# Minibinder design against dTTP/UTP pyrophosphatase

The target is dTTP/UTP pyrophosphatase from Planctomycetota.

Target sequence: MGSPPRPRIILASRSPRRRQLANEAGWDIEAIPPPEEAEATAPRRQTDESLEAYVLRLARAKAEAVVATGVRGLILACDTLSEVDGRELGQAADRSEARRMLESLSGRRHRVVTGVCLWQHPERPPLLATDESQLEMGPLDNGFLEWYLDSGLWRGKAGACGFQDERLPLRLIAGSPSNVVGLPLELIDRMIVESQGEAPE

Starting binder sequence: MKKKKVIITIERLDDDDDDDTNTLLVKFEDDDGRRTTYEIIIPKDEKSFQLFYGDIFVYIYIDDDGNVFFRYKYR

The predicted pose of the binder on its target:
Amino acid sequence: MGSPPRPRIILASRSPRRRQLANEAGWDIEAIPPPEEAEATAPRRQTDESLEAYVLRLARAKAEAVVATGVRGLILACDTLSEVDGRELGQAADRSEARRMLESLSGRRHRVVTGVCLWQHPERPPLLATDESQLEMGPLDNGFLEWYLDSGLWRGKAGACGFQDERLPLRLIAGSPSNVVGLPLELIDRMIVESQGEAPE
Amino acid sequence: MKKKKVIITIERLDDDDDDDTNTLLVKFEDDDGRRTTYEIIIPKDEKSFQLFYGDIFVYIYIDDDGNVFFRYKYR
């Protein structure tokens, strides 16, 4: 018995990187981005809300926003955030904040968590899961920090750094590289199998 | 050869039953440290749920008292 054909996926994402990864993985996708305000109107992360719960809530909100426009089919939405010592890593607003973020990462591990909502709408309820990758930043000396900050390479990047920046001593400890980029291919493949309802006897 | 180990943790969240649903967190942790968490929201009248994790099929049951049980088998 052959494997079932991969279903067509409606990618509820504005992210060019997620779209590129999905295409490179050979997925049959149609990108339908959620309305831009859908994420902006989501409640901010609560003090006692885990990173996992937060990214799931954001991923689900994106899928719901696409469903609300009348879309039917297998909808996939993701949201990716990073955290060190319980603190979410966002984009730095200025050089001073970027320095503090890089100092908080220097010599430490941090994690990247992606929330995934896979929703065969309207036949089934949403399936929700997170995937976690652990990264480690090697020690960053002051000379390197000053150079990196002056270069501007930190701009527009969560945690003031990018996983793909080879000049950084950043290493994947556990989990998958695709999750770090924002599309956990392995987890989503498992979720697609689950959404098709096939179970071993 | 050594057997691979996967830790499976299942937690029913304390939502005080003010909704008609049960929420389960199903967490998998591999020997390699990879962590995956499923959040499953099911109606209270549904007593079981199934999911895959790699070669592992997990079947989860909730009894009338709200206790959570599971079994698994390999593909």
């Amino acid at each position: 018995m052959g494997s079932p054909p991969r279903p067509r996926i409606i990618l509820a994402s504005r992210s060019p990187r997620r779209r590129q990864l999905a295409n490179e993985a050979g997925w049959d996708i149609e990108a339908i981005p959620p309305p831009e305000e859908a994420e902006a109107t989501a409640p901010r992360r609560q003090t006692d809300e885990s990173l996992e719960a937060y990214v799931l809530r954001l991923a689900r909100a994106k899928a719901e926003a696409v469903v609300a426009t009348g879309v039917r089919g297998l909808i996939l939405a993701c949201d990716t955030l990073s955290e060190v010592d319980g603190r979410e890593l966002g984009q730095a607003a200025d050089r001073s904040e970027a320095r503090r973020m890089l100092e908080s990462l220097s010599g430490r591990r941090h994690r990247v968590v992606t929330g995934v909502c896979l929703w065969q709408h309207p036949e089934r309820p949403p399936l929700l899961a997170t995937d976690e990758s652990q990264l480690e930043m090697g020690p960053l000396d002051n000379g390197f920090l000053e150079w990196y900050l002056d270069s501007g390479l930190w701009r527009g990047k969560a945690g003031a750094c990018g996983f793909q920046d080879e000049r950084l001593p950043l290493r994947l400890i556990a989990g998958s590289p695709s999750n770090v980029v924002g599309l956990p291919l392995e987890l989503i493949d498992r979720m697609i199998v689950e959404s098709q309802g096939e179970a071993p006897e | 050869m050594k057997k691979k180990k996967v830790i499976i943790t299942i937690e029913r969240l304390d939502d005080d039953d003010d909704d008609d649903t049960n929420t389960l967190l199903v967490k998998f942790e591999d020997d390699d440290g990879r962590r995956t968490t499923y959040e499953i929201i099911i109606p209270k009248d549904e007593k079981s749920f199934q999911l895959f994790y790699g070669d592992i099929f997990v079947y989860i049951y909730i009894d009338d008292d709200g206790n959570v049980f599971f079994r698994y088998k390999y593909r």

All structures and binding effects described here are computed, not measured.

1. Versus the starting design, our first baseline, the G33->W/R35->H/Q50->V/F52->R variant is probably the weaker binder. Binder R35 pairs its backbone with target E132 and forms a salt bridge to it, while binder F52 packs against target A199 and P200. Histidine is shorter than arginine and mostly neutral, so it may forfeit the bridge, but the variant cannot be placed reliably enough to check.

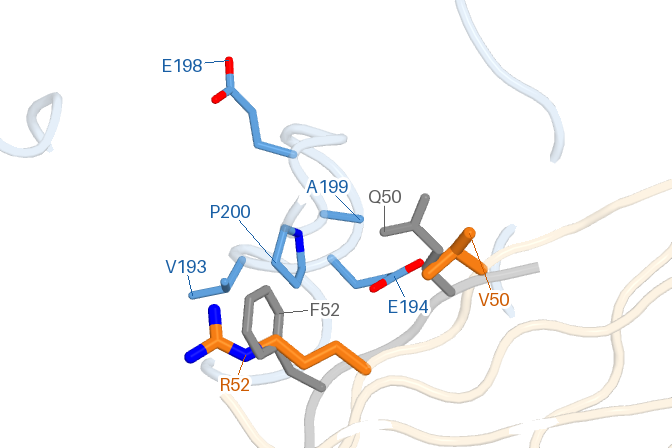
F52->R and Q50->V near target E194, A199 and P200, with old side chains gray, new ones orange and target residues blue. The close-ups each come from a single predicted structure, whose polar contacts are dashed; a bond that most other predictions lack is treated as absent in the text.

2. Predicted affinity decreases following D32->E/Y38->F/L51->I/G54->S. In the baseline, binder Y38 rests on target A129 and binder L51 on target E194. The substitutions look mild, yet no dependable binding mode emerges, and the old contacts do not reveal why.

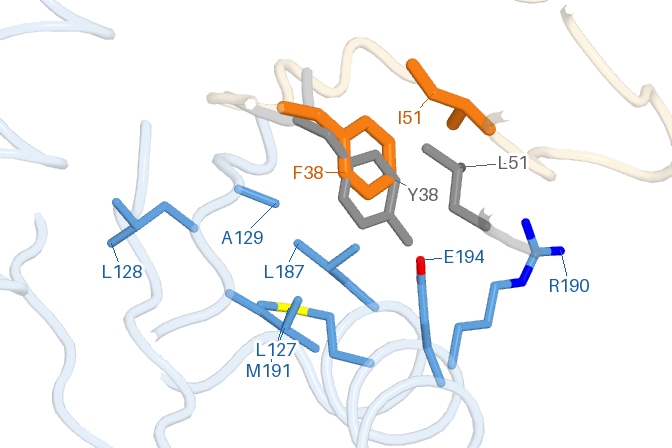
Y38->F and L51->I near target A129, R190 and E194.

3. Here R35->K/E39->Y/Q50->N/F52->M is examined. Predicted binding is diminished. Lysine keeps the charge that R35 offers target E132, but lacks arginine's flat, multi-point hydrogen-bonding group. Tyrosine adds bulk where binder E39 lies against target L128. Either could matter, though the new contacts are uncertain.

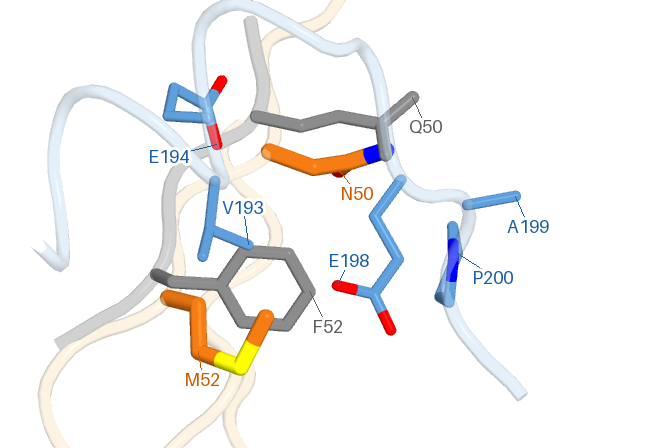
F52->M and Q50->N near target E194, A199 and P200.

4. Given R35->Y/T36->P/F52->V, the model expects weaker binding. Binder T36 hydrogen-bonds to target D131 and touches target L187, from the middle of a strand that pairs with the target's own. Proline tends to distort strands, and tyrosine cannot replace the R35 salt bridge. Both may contribute to the lack of a well-defined complex.

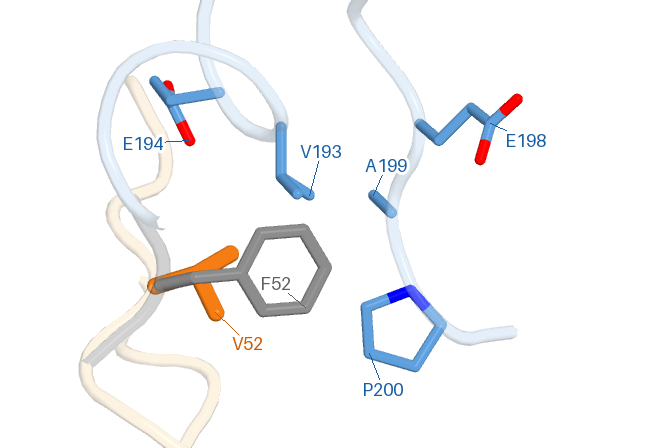
F52->V near target A199 and P200, with the variant laid onto the earlier design's pose.

5. Engineered into the baseline, L51->H/F52->R greatly tightens predicted binding, and this variant becomes the baseline. Both binder positions give up their packing: H51 makes no lasting contact, and R52 only grazes target V193, E194 and E198. Binder T37 gains a hydrogen bond to target T130, while T36 loses its bond to target D131. A positive charge may suit the nearby glutamates, but the contacts hardly explain so large a gain. F52->R also appears in variant 1, so its company evidently matters.

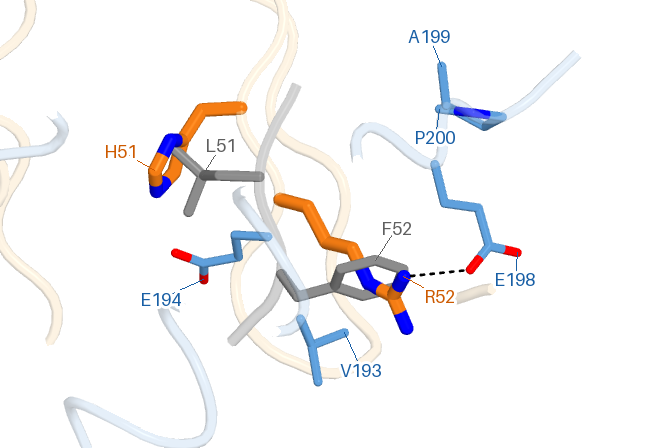
F52->R and L51->H near target V193, E194 and E198.

6. Versus the new baseline, the E39->T/F57->M variant is probably a far weaker binder, with no trustworthy placement on the target. Threonine may be too short to cover target L128 as E39 does, and methionine removes the ring with which binder F57 meets target A199 and P200.

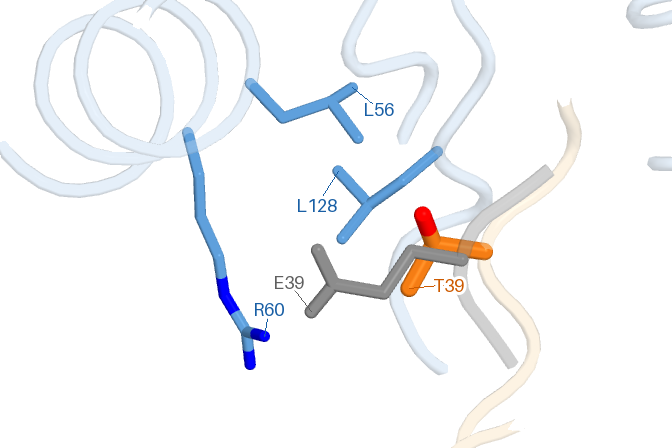
E39->T near target L56, R60 and L128.

7. Predicted affinity decreases following R34->Y/T37->D/I41->M/R52->A. The binder docks differently. Its residue 34 trades salt bridges with target D131 and E186 for a hydrogen bond to target R111. Binder D37 no longer pairs with target T130, and A52 instead pairs with target T130 and E132. The original strand alignment appears to be the better one.

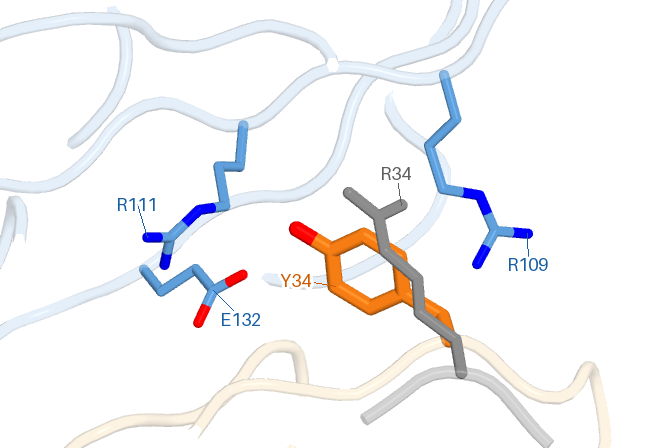
R34->Y near target R109, R111 and E132, with the old binder laid onto the new pose.

8. Here T36->I/E39->L/Y53->F is examined. Predicted binding is enhanced, and all three mutations are carried forward. Binder I36 packs on target L187, which T36 only brushes. Binder L39 keeps the backbone pairing and packing with target L128 and also reaches target L56, while T37 now contacts target E52. Matching nonpolar side chains to target leucines plausibly outweighs two losses: residue 53 no longer packs on target R190, and R34 loses its bridge to target E186.

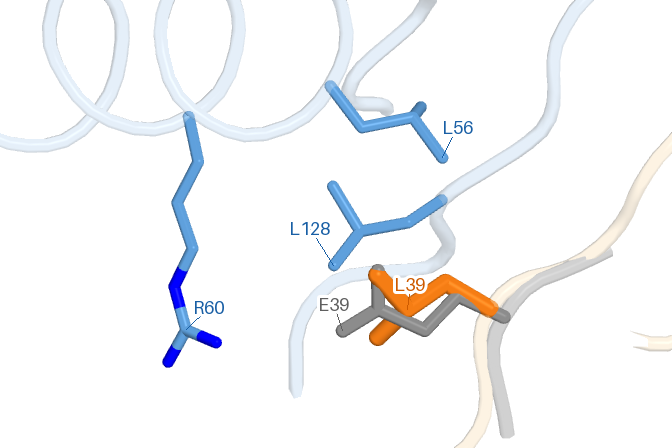
E39->L near target L56, R60 and L128.

9. Given L25->Y/R35->H/I41->V, the model expects much weaker binding and finds no convincing complex. Binder L25 lies just within reach of target S50, A53 and L56, where tyrosine may be too large. As in variant 1, histidine also replaces the arginine that bridges to target E132.

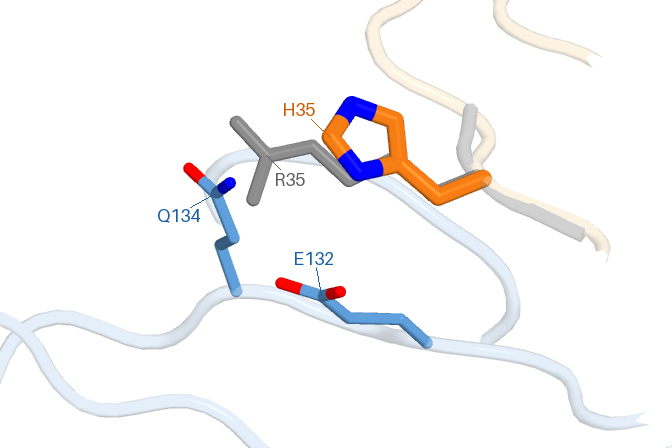
R35->H near target E132 and Q134.

10. Introduced into the baseline, L25->I/R35->M greatly loosens predicted binding, leaving the binder's position unresolved. Methionine keeps much of arginine's length but has no charge to offer target E132. That is an appealing explanation, although the altered branching at binder position 25 cannot be ruled out.

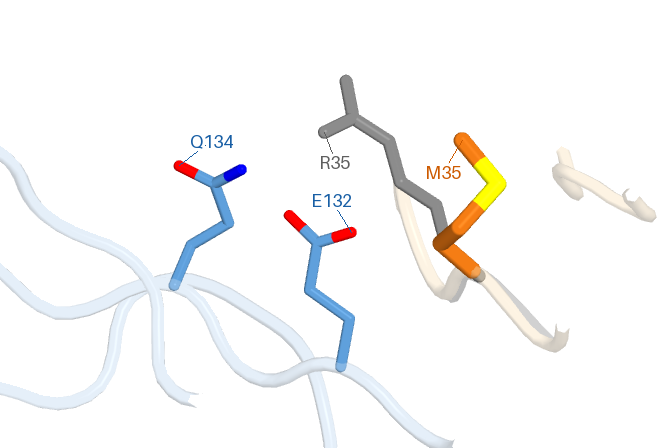
R35->M near target E132 and Q134.

11. Versus the baseline, the R35->N/Y38->E/R52->M variant probably binds far more weakly. Before mutation, binder Y38 packs on target A129 and hydrogen-bonds to target R190, and binder R52 leans on target P200. Removing the ring and two positive charges, while adding a negative one, could be costly on this acidic surface. No reliable structure is available to separate these effects.

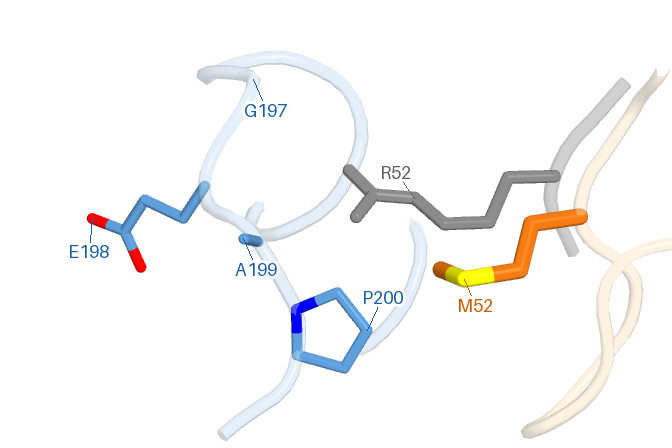
R52->M near target E198 and P200, with the variant laid onto the earlier design's pose.

12. Predicted affinity decreases following D32->Y/R34->K/R75->W. Binder K34 retains the salt bridge to target D131, Y32 skims target A174 just as D32 does, and position 75 stays out of contact. These nearly unchanged contacts leave the decline unexplained.

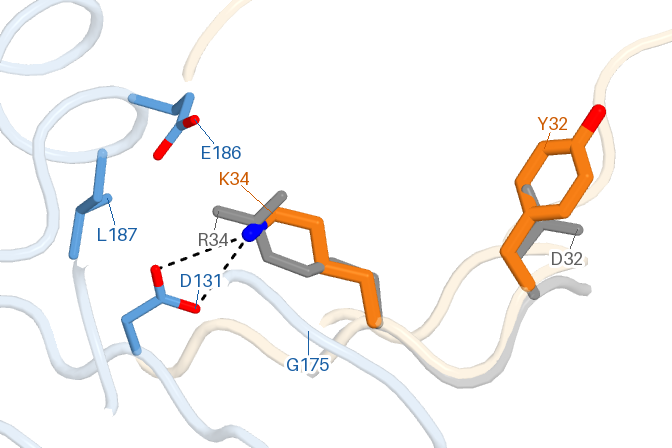
R34->K and D32->Y near target D131, G175 and E186.

13. Here L25->I/R35->Q/L39->F is examined. Predicted binding is greatly diminished, and the docking becomes uncertain. Glutamine can hydrogen-bond but cannot form a salt bridge with target E132, and phenylalanine may crowd target L56 and L128. L25->I, shared with variant 10, also remains a suspect.

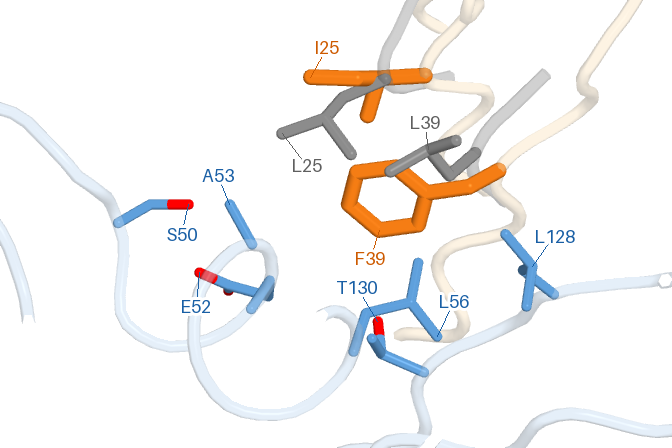
L39->F and L25->I near target A53, L56 and L128.

14. Given K27->H/T37->Y/I41->W/R75->V, the model expects much weaker binding. Binder T37 sits against target E52 and hydrogen-bonds with target T130, while binder I41 is close to target R60. Large rings at these positions might obstruct strand pairing, though no credible arrangement emerges to test that idea.

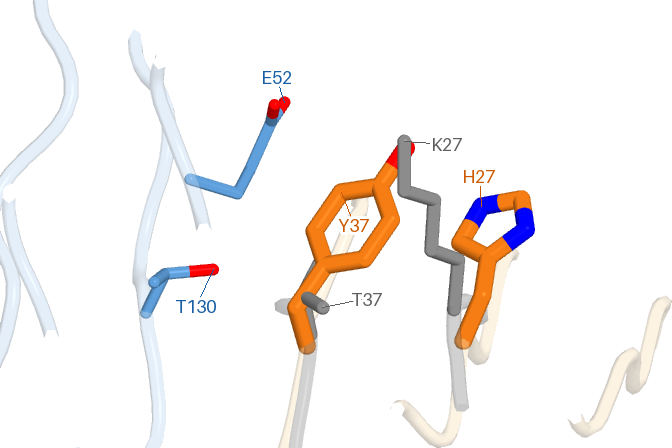
T37->Y and K27->H near target E52 and T130.

15. Built into the baseline, M1->Q/L13->I/I41->T/F70->H tightens predicted binding, making this the new baseline. Binder I13 gains a faint contact with target A53, residue 41 loses one with target R60, and positions 1 and 70 have no steady contact before or after. The interface offers little explanation, so the benefit may lie within the binder's own fold.

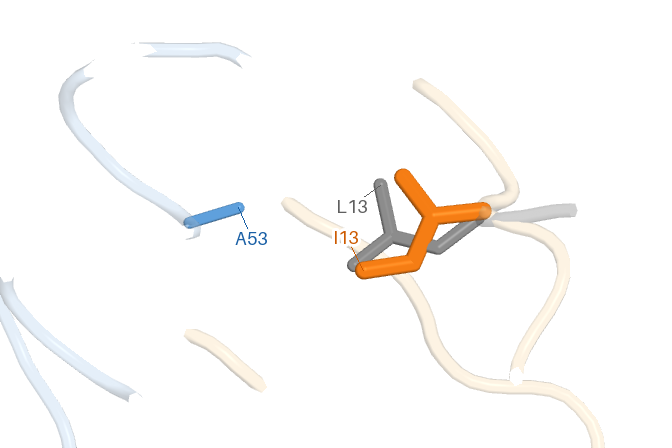
L13->I near target A53.

16. Versus this baseline, the L25->S/R34->I/T37->L variant is probably a far weaker binder. Binder L37 keeps the backbone pairing with target T130 but loses the additional hydrogen bond and the packing on target E52. Binder I34 touches target G175 instead of bridging to target D131, and S25 falls out of contact. As the binder shifts, G33 loses its hydrogen bond to target Q134 and L39 its packing on target L128, suggesting that the whole strand is less well seated.

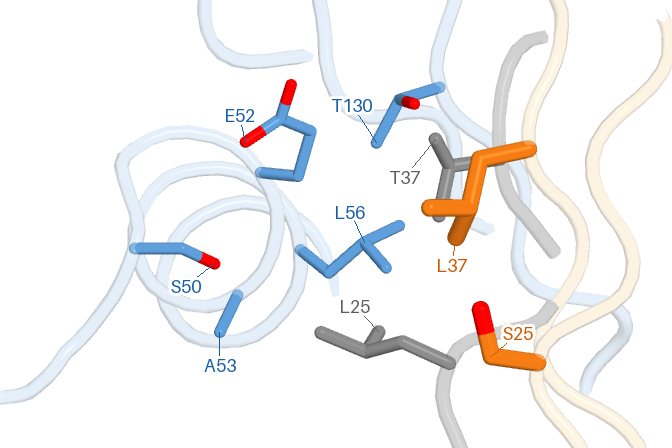
T37->L and L25->S near target E52, L56 and T130.

17. Predicted affinity is roughly maintained following I10->V/D19->P/V68->I, so the baseline stays. None of these binder positions holds a contact with the target, before or after. Binder R52 picks up packing on target A199, with no evident net benefit.

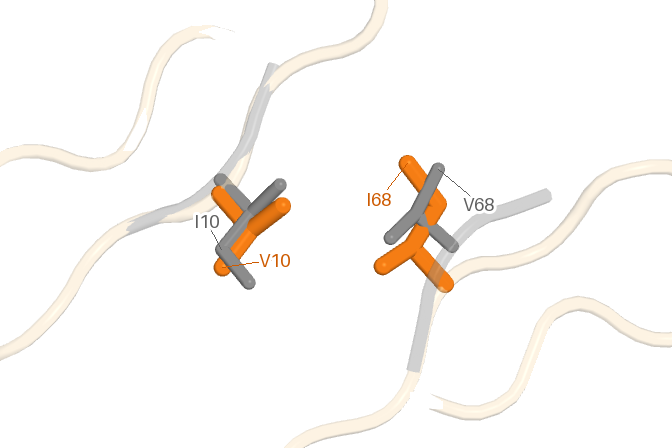
I10->V and V68->I, with no target residue close enough to be drawn.

18. Here K27->R/D32->S/R34->Y/R52->L is examined. Predicted binding is essentially unaffected, and the mutations are not kept. Binder Y34 replaces the salt bridge to target D131 with a hydrogen bond and packs on target D131 and G175. Binder L52 exchanges a salt bridge with target E198 for packing on target P200. Binder R27 and R35 both lie near the like-charged target R111. Gains and losses may cancel, and R34->Y, also present in variant 7, is evidently tolerable in this setting.

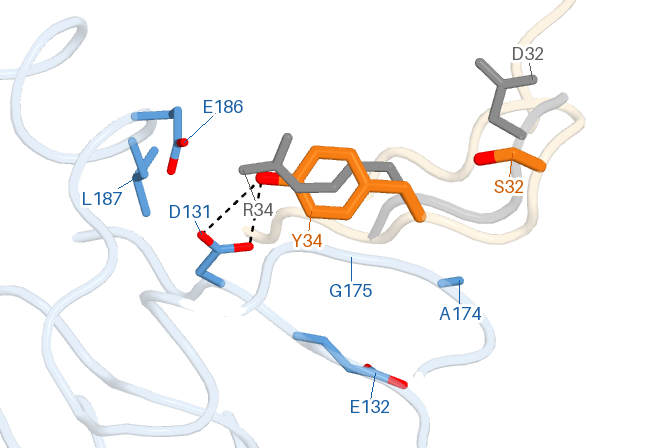
R34->Y and D32->S near target D131, A174 and G175.

The best design overall is variant 15, which also carries the mutations of variants 5 and 8. It has a confidently modelled interface and is predicted to bind far better than the starting design.

Final binder sequence: QKKKKVIITIERIDDDDDDDTNTLLVKFEDDDGRRITYLITIPKDEKSFQHRFGDIFVYIYIDDDGNVFHRYKYR

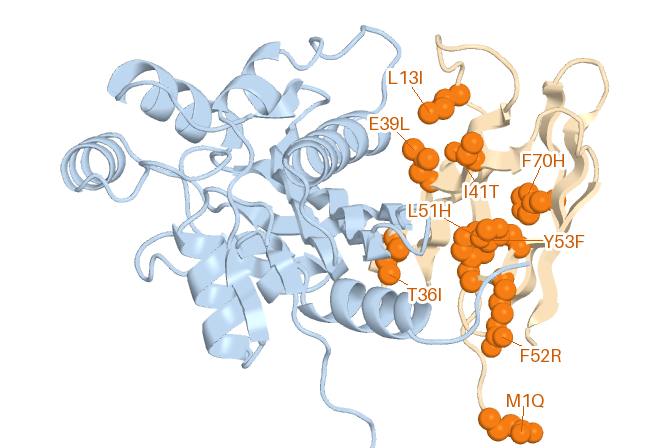
The final complex, with the target pale blue, the binder pale orange and side chains that differ from the start as orange spheres.

What does this target want? The predictions favor a binder strand, residues 33 to 39, running along target residues 128 to 134. Binder positions 35, 37 and 39 pair their backbones with target E132, T130 and L128, and G33 adds a hydrogen bond to target Q134. No mutation is tested alone, so the side-chain preferences are inferences.

On the binder, the predictions favor arginine at 35 for target E132: every variant replacing it, even with lysine, fares worse. They favor small, polar threonine at 37, isoleucine at 36 against target L187, tyrosine at 38 over target A129, and leucine at 39 against target L56 and L128. Arginines at 34 and 52 bridge to target D131 and E198, although tyrosine and leucine, respectively, are tolerated there in one combination.

The predictions argue against proline within the pairing strand, aspartate or larger side chains at 37, aromatic rings at 39, replacing L25, and combinations that move the strand out of alignment.